Client: A lysine juts from a helix beside the strands of this site. The target is a carboxypeptidase regulatory-like domain-containing protein from Alcaligenaceae: MMKTIRFRRSLAAMLVFGAGLSVAYADMPPVQQQGNVQFVTGGVGLDESTSMKAAEKDYSLSMVFAKRRDGQNDYTADVPVTITDSKGATVLQTTTGGPYLLVKLPPGTYKITATYDGKAMTRQATVSKGSHDRLGFEW

The starting nanobody, numbered sequentially along its chain, is: QLQLVESGGGLVQAGGSMRLSCAASRNFDFIYMGWHRQAPGKQRELVAKILADVTSYADSVKGRFTISRDNTKNTVYLQMNSLKVEDTAVYYCAASDGFGARLYWGQGTQVTVSS

In silico complex, binder last:
Amino acid sequence: MMKTIRFRRSLAAMLVFGAGLSVAYADMPPVQQQGNVQFVTGGVGLDESTSMKAAEKDYSLSMVFAKRRDGQNDYTADVPVTITDSKGATVLQTTTGGPYLLVKLPPGTYKITATYDGKAMTRQATVSKGSHDRLGFEW
Amino acid sequence: QLQLVESGGGLVQAGGSMRLSCAASRNFDFIYMGWHRQAPGKQRELVAKILADVTSYADSVKGRFTISRDNTKNTVYLQMNSLKVEDTAVYYCAASDGFGARLYWGQGTQVTVSS
Repeated sequence: MMKTIRFRRSLAAMLVFGAGLSVAYADMPPVQQQGNVQFVTGGVGLDESTSMKAAEKDYSLSMVFAKRRDGQNDYTADVPVTITDSKGATVLQTTTGGPYLLVKLPPGTYKITATYDGKAMTRQATVSKGSHDRLGFEW
Repeated sequence: QLQLVESGGGLVQAGGSMRLSCAASRNFDFIYMGWHRQAPGKQRELVAKILADVTSYADSVKGRFTISRDNTKNTVYLQMNSLKVEDTAVYYCAASDGFGARLYWGQGTQVTVSS
């Protein structure tokens, strides 16, 4: 299967699979889906990072992933993330494409486990109707 | 352009307390906010930061310093307790609204801790 890559000023939608519904903002990564969960991950570079921050209002959870370094937050990618619901069922399992992961979740309580350099970190989030929460993961 | 203005520095006795403030010139939803310091002849170092909802501290200030923010005032604070002479430095505020985004820096405020 041949990938076609085009330079586009205002459309960052890239449909590798040719599937799914994408809401294309300038410089946004593709919207992905796993089961009933829509998500976007990325935020590499100023334009993509800015677009993803602006899109947070459309997602229940917004997660930020960083490593500590002398006086700044280091960009992190390739962070395995697992989200489970209150019954322990996995609702999302993915690997981040940059420092941001935005996820649409129905109301409920969730556990989020993110792993960097062999160190797992688990946080709990409670999603309410219309809520938009930002969580940090820092190693 | 976003501007950050530090205030609250000055002279304080060892063992004392001081609170620094960093006000943003306009409404700004910070992803990153941090306090850094530079002592004479040394490199600027991170003191405390907020990344999203997570705070973290340099080992040398843990338990003595607290970073916080008030989004309604676009202001970041550094509460410094149990000050030591080694805390003497110019303290700088830094902020950013995303990874890969430009860091904005304040002008610095001097903190001098006398014995």

Consultant: All structures and effects here come from computation, not experiment.

Client: Binder Leu51, in CDR2, touches target Val64. Which way does predicted affinity move with p.Leu51Phe?

Consultant: Upward, so the mutation is carried forward. The ring reaches target Val64, Ala66, Gly136 and Glu138. Covering more strand surface probably outweighs losses elsewhere, including binder Ser56's hydrogen bond to target Glu138.

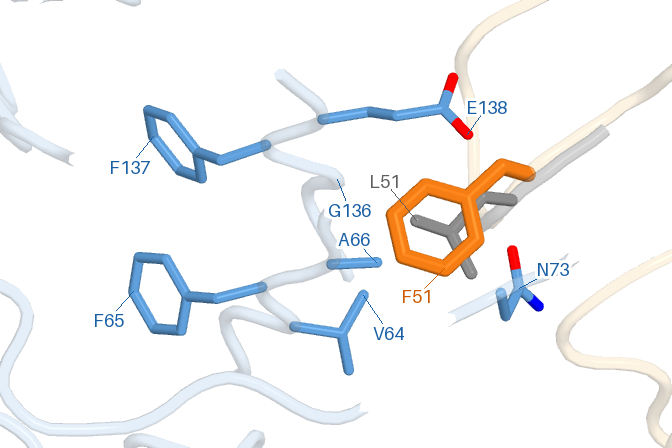
Mutation p.Leu51Phe near target Val64, Ala66 and Glu138, with the old side chain gray, the new orange and target residues blue. Dashes in these pictures mark polar contacts in a single prediction; the description keeps to bonds found in a majority of the models.

Client: Binder Asp53, in CDR2, salt-bridges target Arg123, touches Leu135 and hydrogen-bonds to Gly136's backbone. Should p.Asp53Ser go into affinity maturation?

Consultant: No; predicted binding falls sharply, and no reliable pose emerges. Short, neutral serine presumably cannot replace the charge pairing.

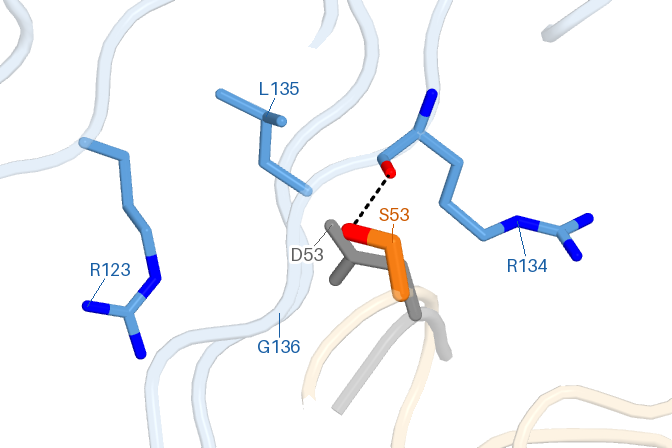
Mutation p.Asp53Ser near target Arg123 and Gly136.

Client: Binder Phe51 covers the patch around target Val64. Is the p.Phe51Tyr variant stronger or weaker than the best design so far?

Consultant: Much weaker in the prediction, with no dependable placement. The added hydroxyl may be costly to bury there.

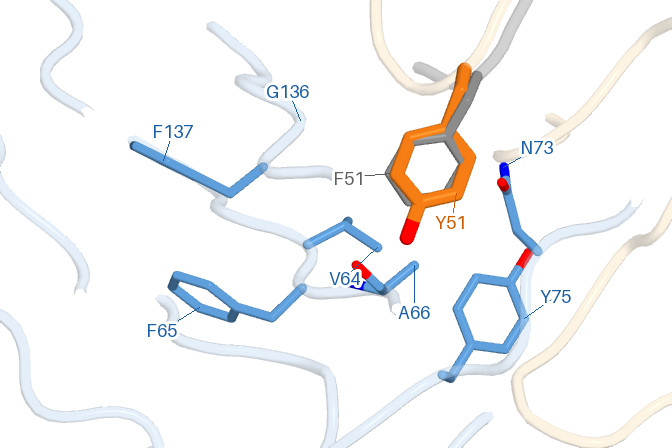
Mutation p.Phe51Tyr near target Val64 and Ala66.

Client: Binder Val54, in CDR2, rests on target Gly136. Evaluate p.Val54Gln: better, worse or equivalent?

Consultant: Equivalent, as modelled, so valine stays. Glutamine leans against target Arg123, while binder Phe99 and Gly100 lose backbone hydrogen bonds to target Tyr75. The changes may cancel.

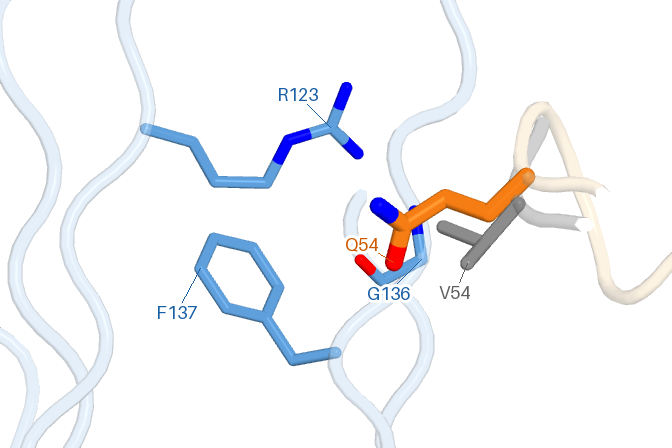
Mutation p.Val54Gln near target Arg123 and Gly136.

Client: Would p.Asp53Thr, replacing the partner of target Arg123, change binding?

Consultant: Yes, it is predicted to be far weaker, with no trustworthy pose. Threonine, like serine, offers a hydroxyl without a charge, suggesting that the carboxylate matters.

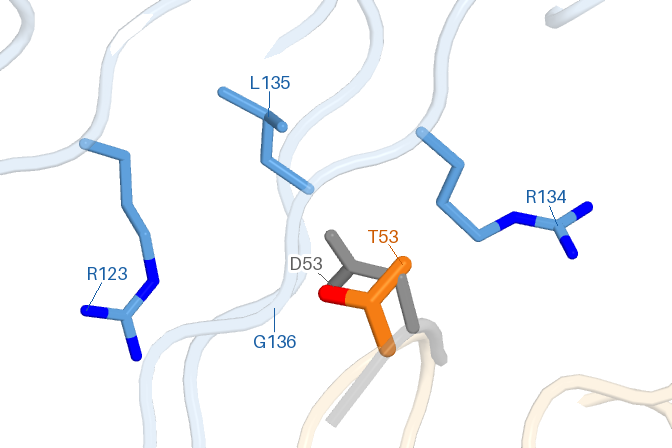
Mutation p.Asp53Thr near target Arg123 and Leu135.

Client: Binder Tyr32, in CDR1, hydrogen-bonds to target Gly71's backbone. Does p.Tyr32Lys weaken binding?

Consultant: Yes, by prediction. Lysine only grazes target Gln72 and Asn73, and binder Gly100 loses its bond to target Tyr75. The missing hydrogen bonds probably outweigh binder Ile31's new contact with target Val64.

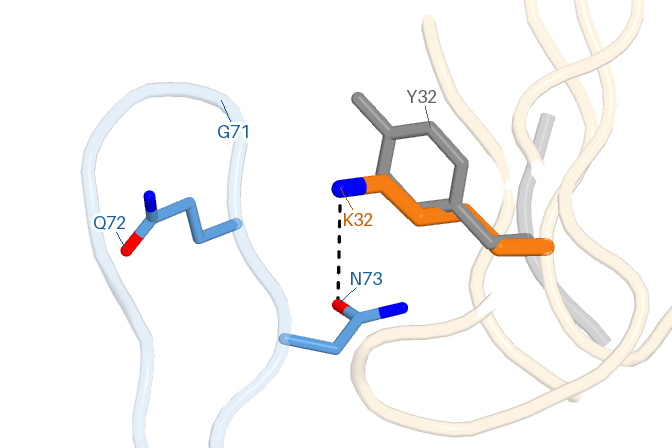
Mutation p.Tyr32Lys near target Gly71, Gln72 and Asn73.

Client: Where does affinity go with p.Val54Tyr, replacing the valine on target Gly136?

Consultant: Steeply downward, as computed. Tyrosine lies against target Glu138, and binder Phe51 loses its own contact there. The bulky ring may crowd its neighbour.

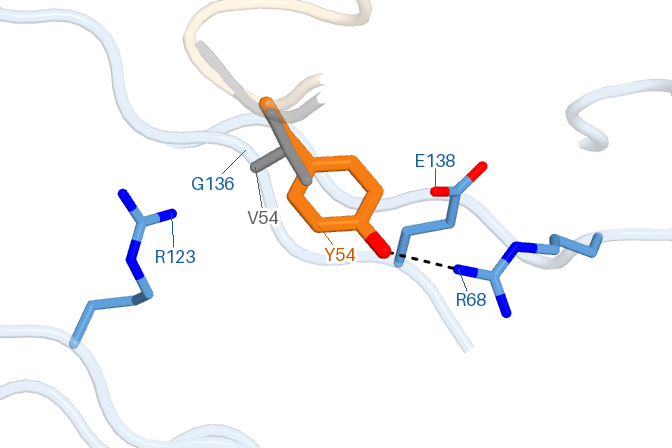
Mutation p.Val54Tyr near target Gly136 and Glu138.

Client: Binder Asp29, in CDR1, salt-bridges target Arg134 and sits near like-charged Glu56. It also touches target Lys53, hydrogen-bonding to it through the binder backbone. Does p.Asp29Tyr belong in affinity maturation?

Consultant: No; it is expected to undermine binding badly, and the pose is uncertain. Losing the salt bridge probably costs more than any relief from repulsion returns.

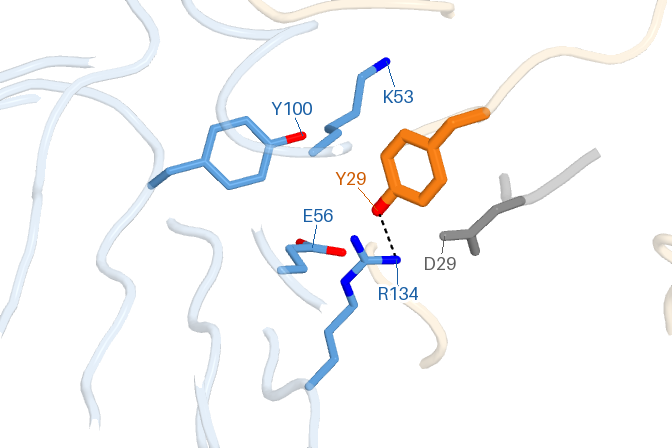
Mutation p.Asp29Tyr near target Lys53, Glu56 and Arg134.

Client: Back at the valine on target Gly136, is the p.Val54Leu variant stronger or weaker?

Consultant: Stronger in the prediction, making it the best design so far. Leucine keeps target Gly136 and reaches Glu138, although binder Phe99 and Gly100 lose their backbone bonds to target Tyr75. It may add nonpolar surface without glutamine's polarity or tyrosine's bulk.

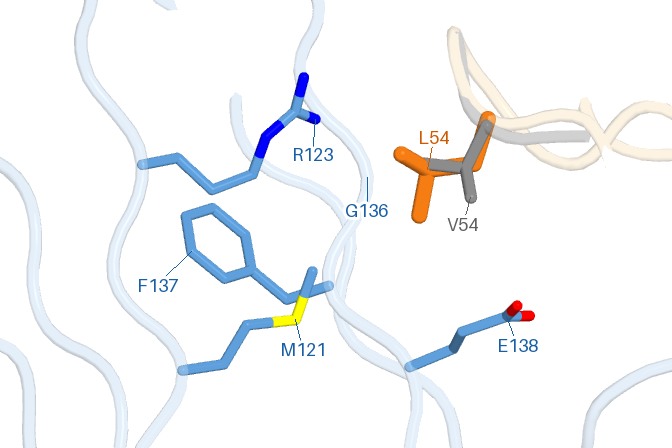
Mutation p.Val54Leu near target Gly136 and Glu138.

Client: Binder Asp97, in CDR3, only brushes target Lys53. Is p.Asp97Glu better, worse or equivalent?

Consultant: A better binder, as modelled, and it is kept. Glu97's backbone hydrogen-bonds to target Lys53. The longer acid may let the loop settle differently, though no salt bridge appears.

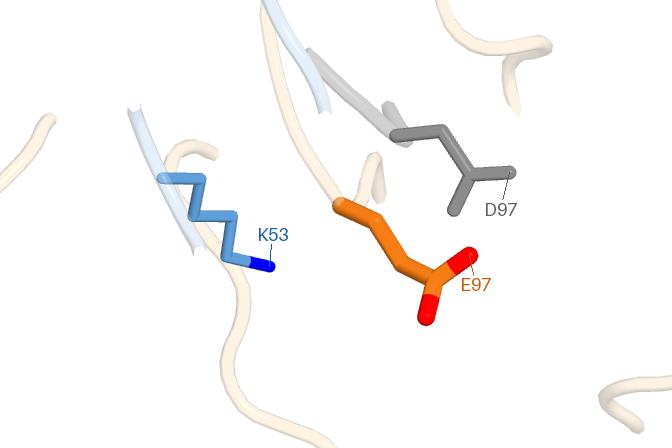
Mutation p.Asp97Glu near target Lys53.

Client: Binder Phe99, in CDR3, nestles among target Val64, Ala66, Tyr75, Pro99 and Tyr100, with its backbone bonded to target Ser49. Would the p.Phe99Ser variant bind any differently?

Consultant: Yes, more weakly, by prediction. Serine merely skims the target around Leu46, Ser49 and Tyr75, probably leaving the hydrophobic patch unfilled. Binder Ile31 gains contacts with target Val64 and Tyr100, but binder Arg69 approaches like-charged target Arg134.

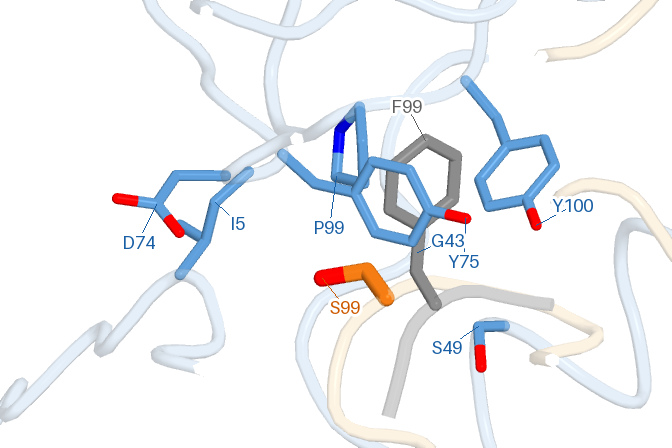
Mutation p.Phe99Ser near target Ser49, Tyr75 and Pro99.

Client: Binder Phe51 now touches target Val64, Ala66, Asn73, Gly136 and Glu138. Does the reversion p.Phe51Leu weaken binding?

Consultant: Yes, computed binding is weaker. Leucine retains only target Glu138, supporting the idea that a flat ring spans these strands better.

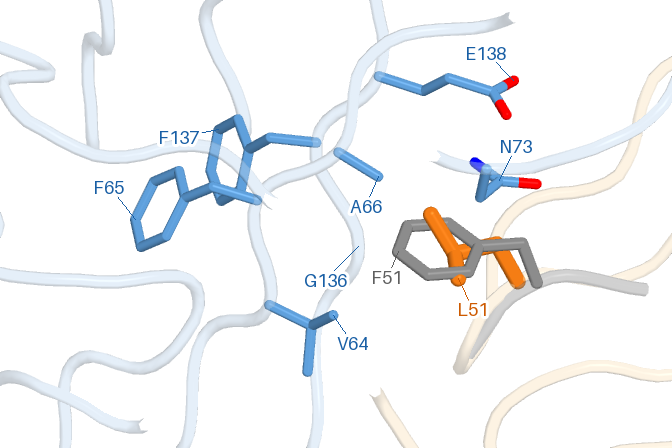
Mutation p.Phe51Leu near target Val64, Ala66 and Glu138.

Client: Binder Ala101, in CDR3, hardly reaches target Leu46. Which way does affinity move with p.Ala101Ser?

Consultant: Predicted affinity stays about level, and alanine remains. Serine makes the same glancing contact, so this position probably contributes little.

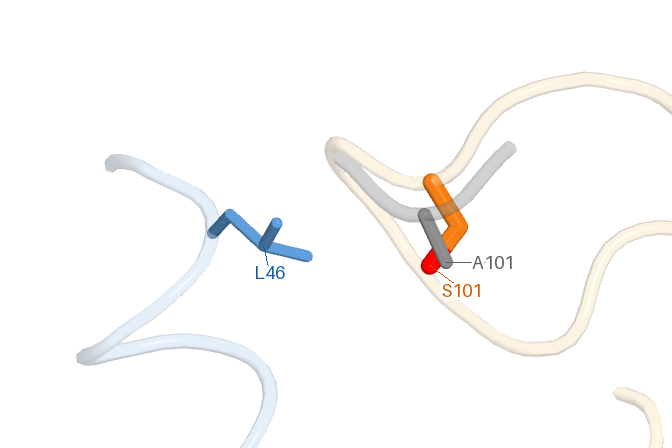
Mutation p.Ala101Ser near target Leu46.

Client: Binder Ala52, in CDR2, sits against target Arg134. Should p.Ala52Lys go forward?

Consultant: No; modelled binding drops greatly, without a credible pose. A long, positive side chain plausibly meets both crowding and repulsion beside that arginine.

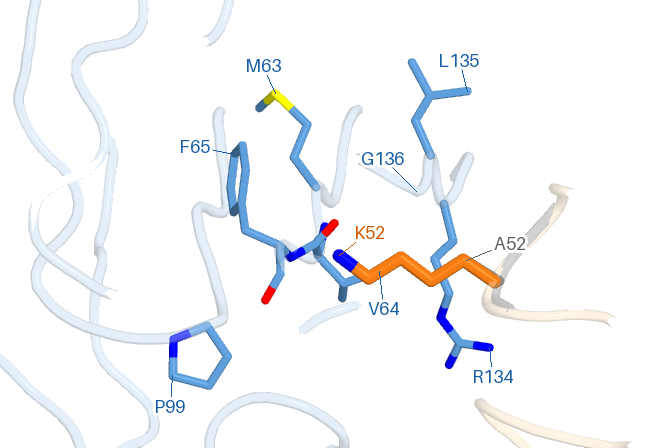
Mutation p.Ala52Lys, laid onto the earlier design's pose, near target Val64 and Arg134.

Client: Binder Ile31, in CDR1, contacts target Lys53 and Arg134. Is the p.Ile31Val variant stronger or weaker than the best design so far?

Consultant: Weaker, as predicted. Valine has only faint contact with target Lys53 and Tyr100. Isoleucine's extra carbon probably helps it reach the nonpolar stems of the lysine and arginine.

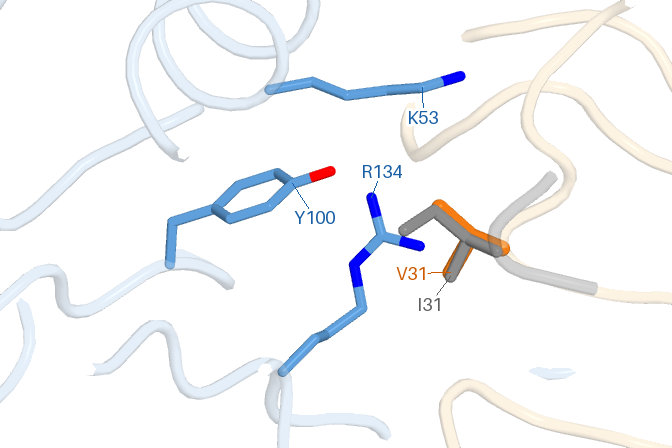
Mutation p.Ile31Val near target Lys53, Tyr100 and Arg134.

Client: Binder Asp29 still engages target Lys53 and Arg134. How does p.Asp29Val rate?

Consultant: As a far worse binder, by computation. The backbone bond to target Lys53 survives, but the packing and salt bridge disappear. Together with the tyrosine variant, this points to a need for the charge.

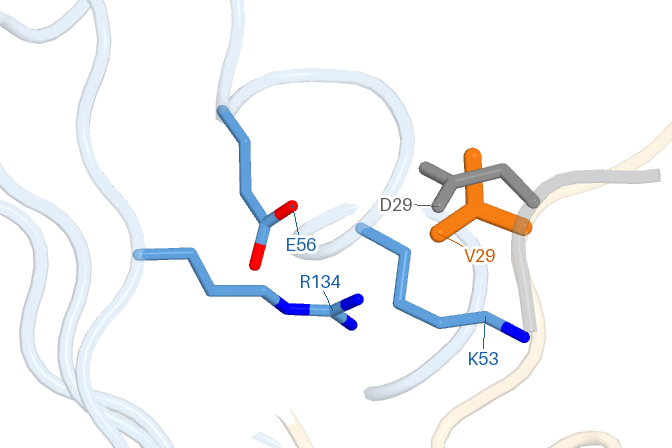
Mutation p.Asp29Val near target Lys53 and Arg134.

Client: Binder Phe99 occupies the patch around target Val64 and Tyr100. Would p.Phe99Ile alter binding?

Consultant: Yes, it is expected to weaken. Isoleucine touches target Val64, Ala66, Asp74, Tyr75 and Pro99, but misses Tyr100 and the Ser49 bond. Binder Leu46 also loses target Gly71, and binder Lys49 its bond to target Asn73. Hydrophobicity alone apparently cannot replace the ring's shape.

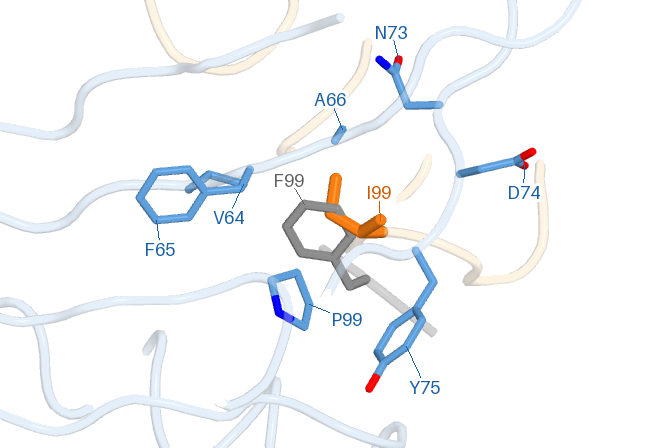
Mutation p.Phe99Ile near target Val64, Tyr75 and Pro99.

Client: Which design is best overall?

Consultant: The one carrying p.Leu51Phe, p.Val54Leu and p.Asp97Glu. It is predicted to bind far better than the start, with a confidently modelled interface: QLQLVESGGGLVQAGGSMRLSCAASRNFDFIYMGWHRQAPGKQRELVAKIFADLTSYADSVKGRFTISRDNTKNTVYLQMNSLKVEDTAVYYCAASEGFGARLYWGQGTQVTVSS

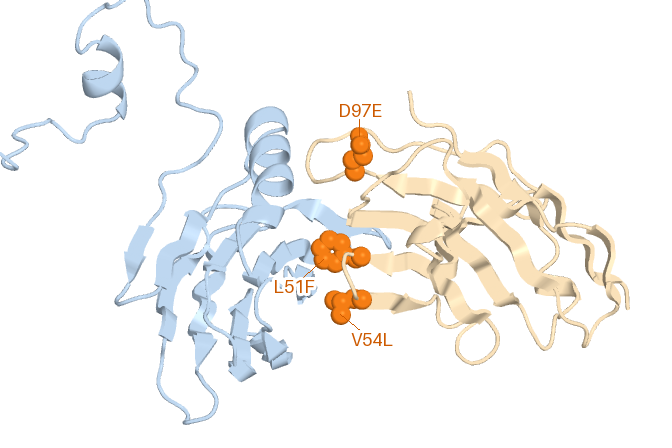
The final complex, with the target pale blue, the binder pale orange and side chains that differ from the start as orange spheres.

Client: What does this target want from a binder?

Consultant: The predictions favor phenylalanines at binder positions 51 and 99, both against target Val64 and Ala66, and aspartates at 29 and 53, paired with target Arg134 and Arg123 respectively. Around them, they prefer the binder's Ile31 for reach, Tyr32 for hydrogen bonding, small Ala52, aliphatic Leu54 over target Gly136, and Glu97 beside target Lys53.

They argue against neutralizing either aspartate, placing lysine at binder position 32 or 52, putting tyrosine at 51 or 54, or shrinking the side chains at 31, 51 or 99.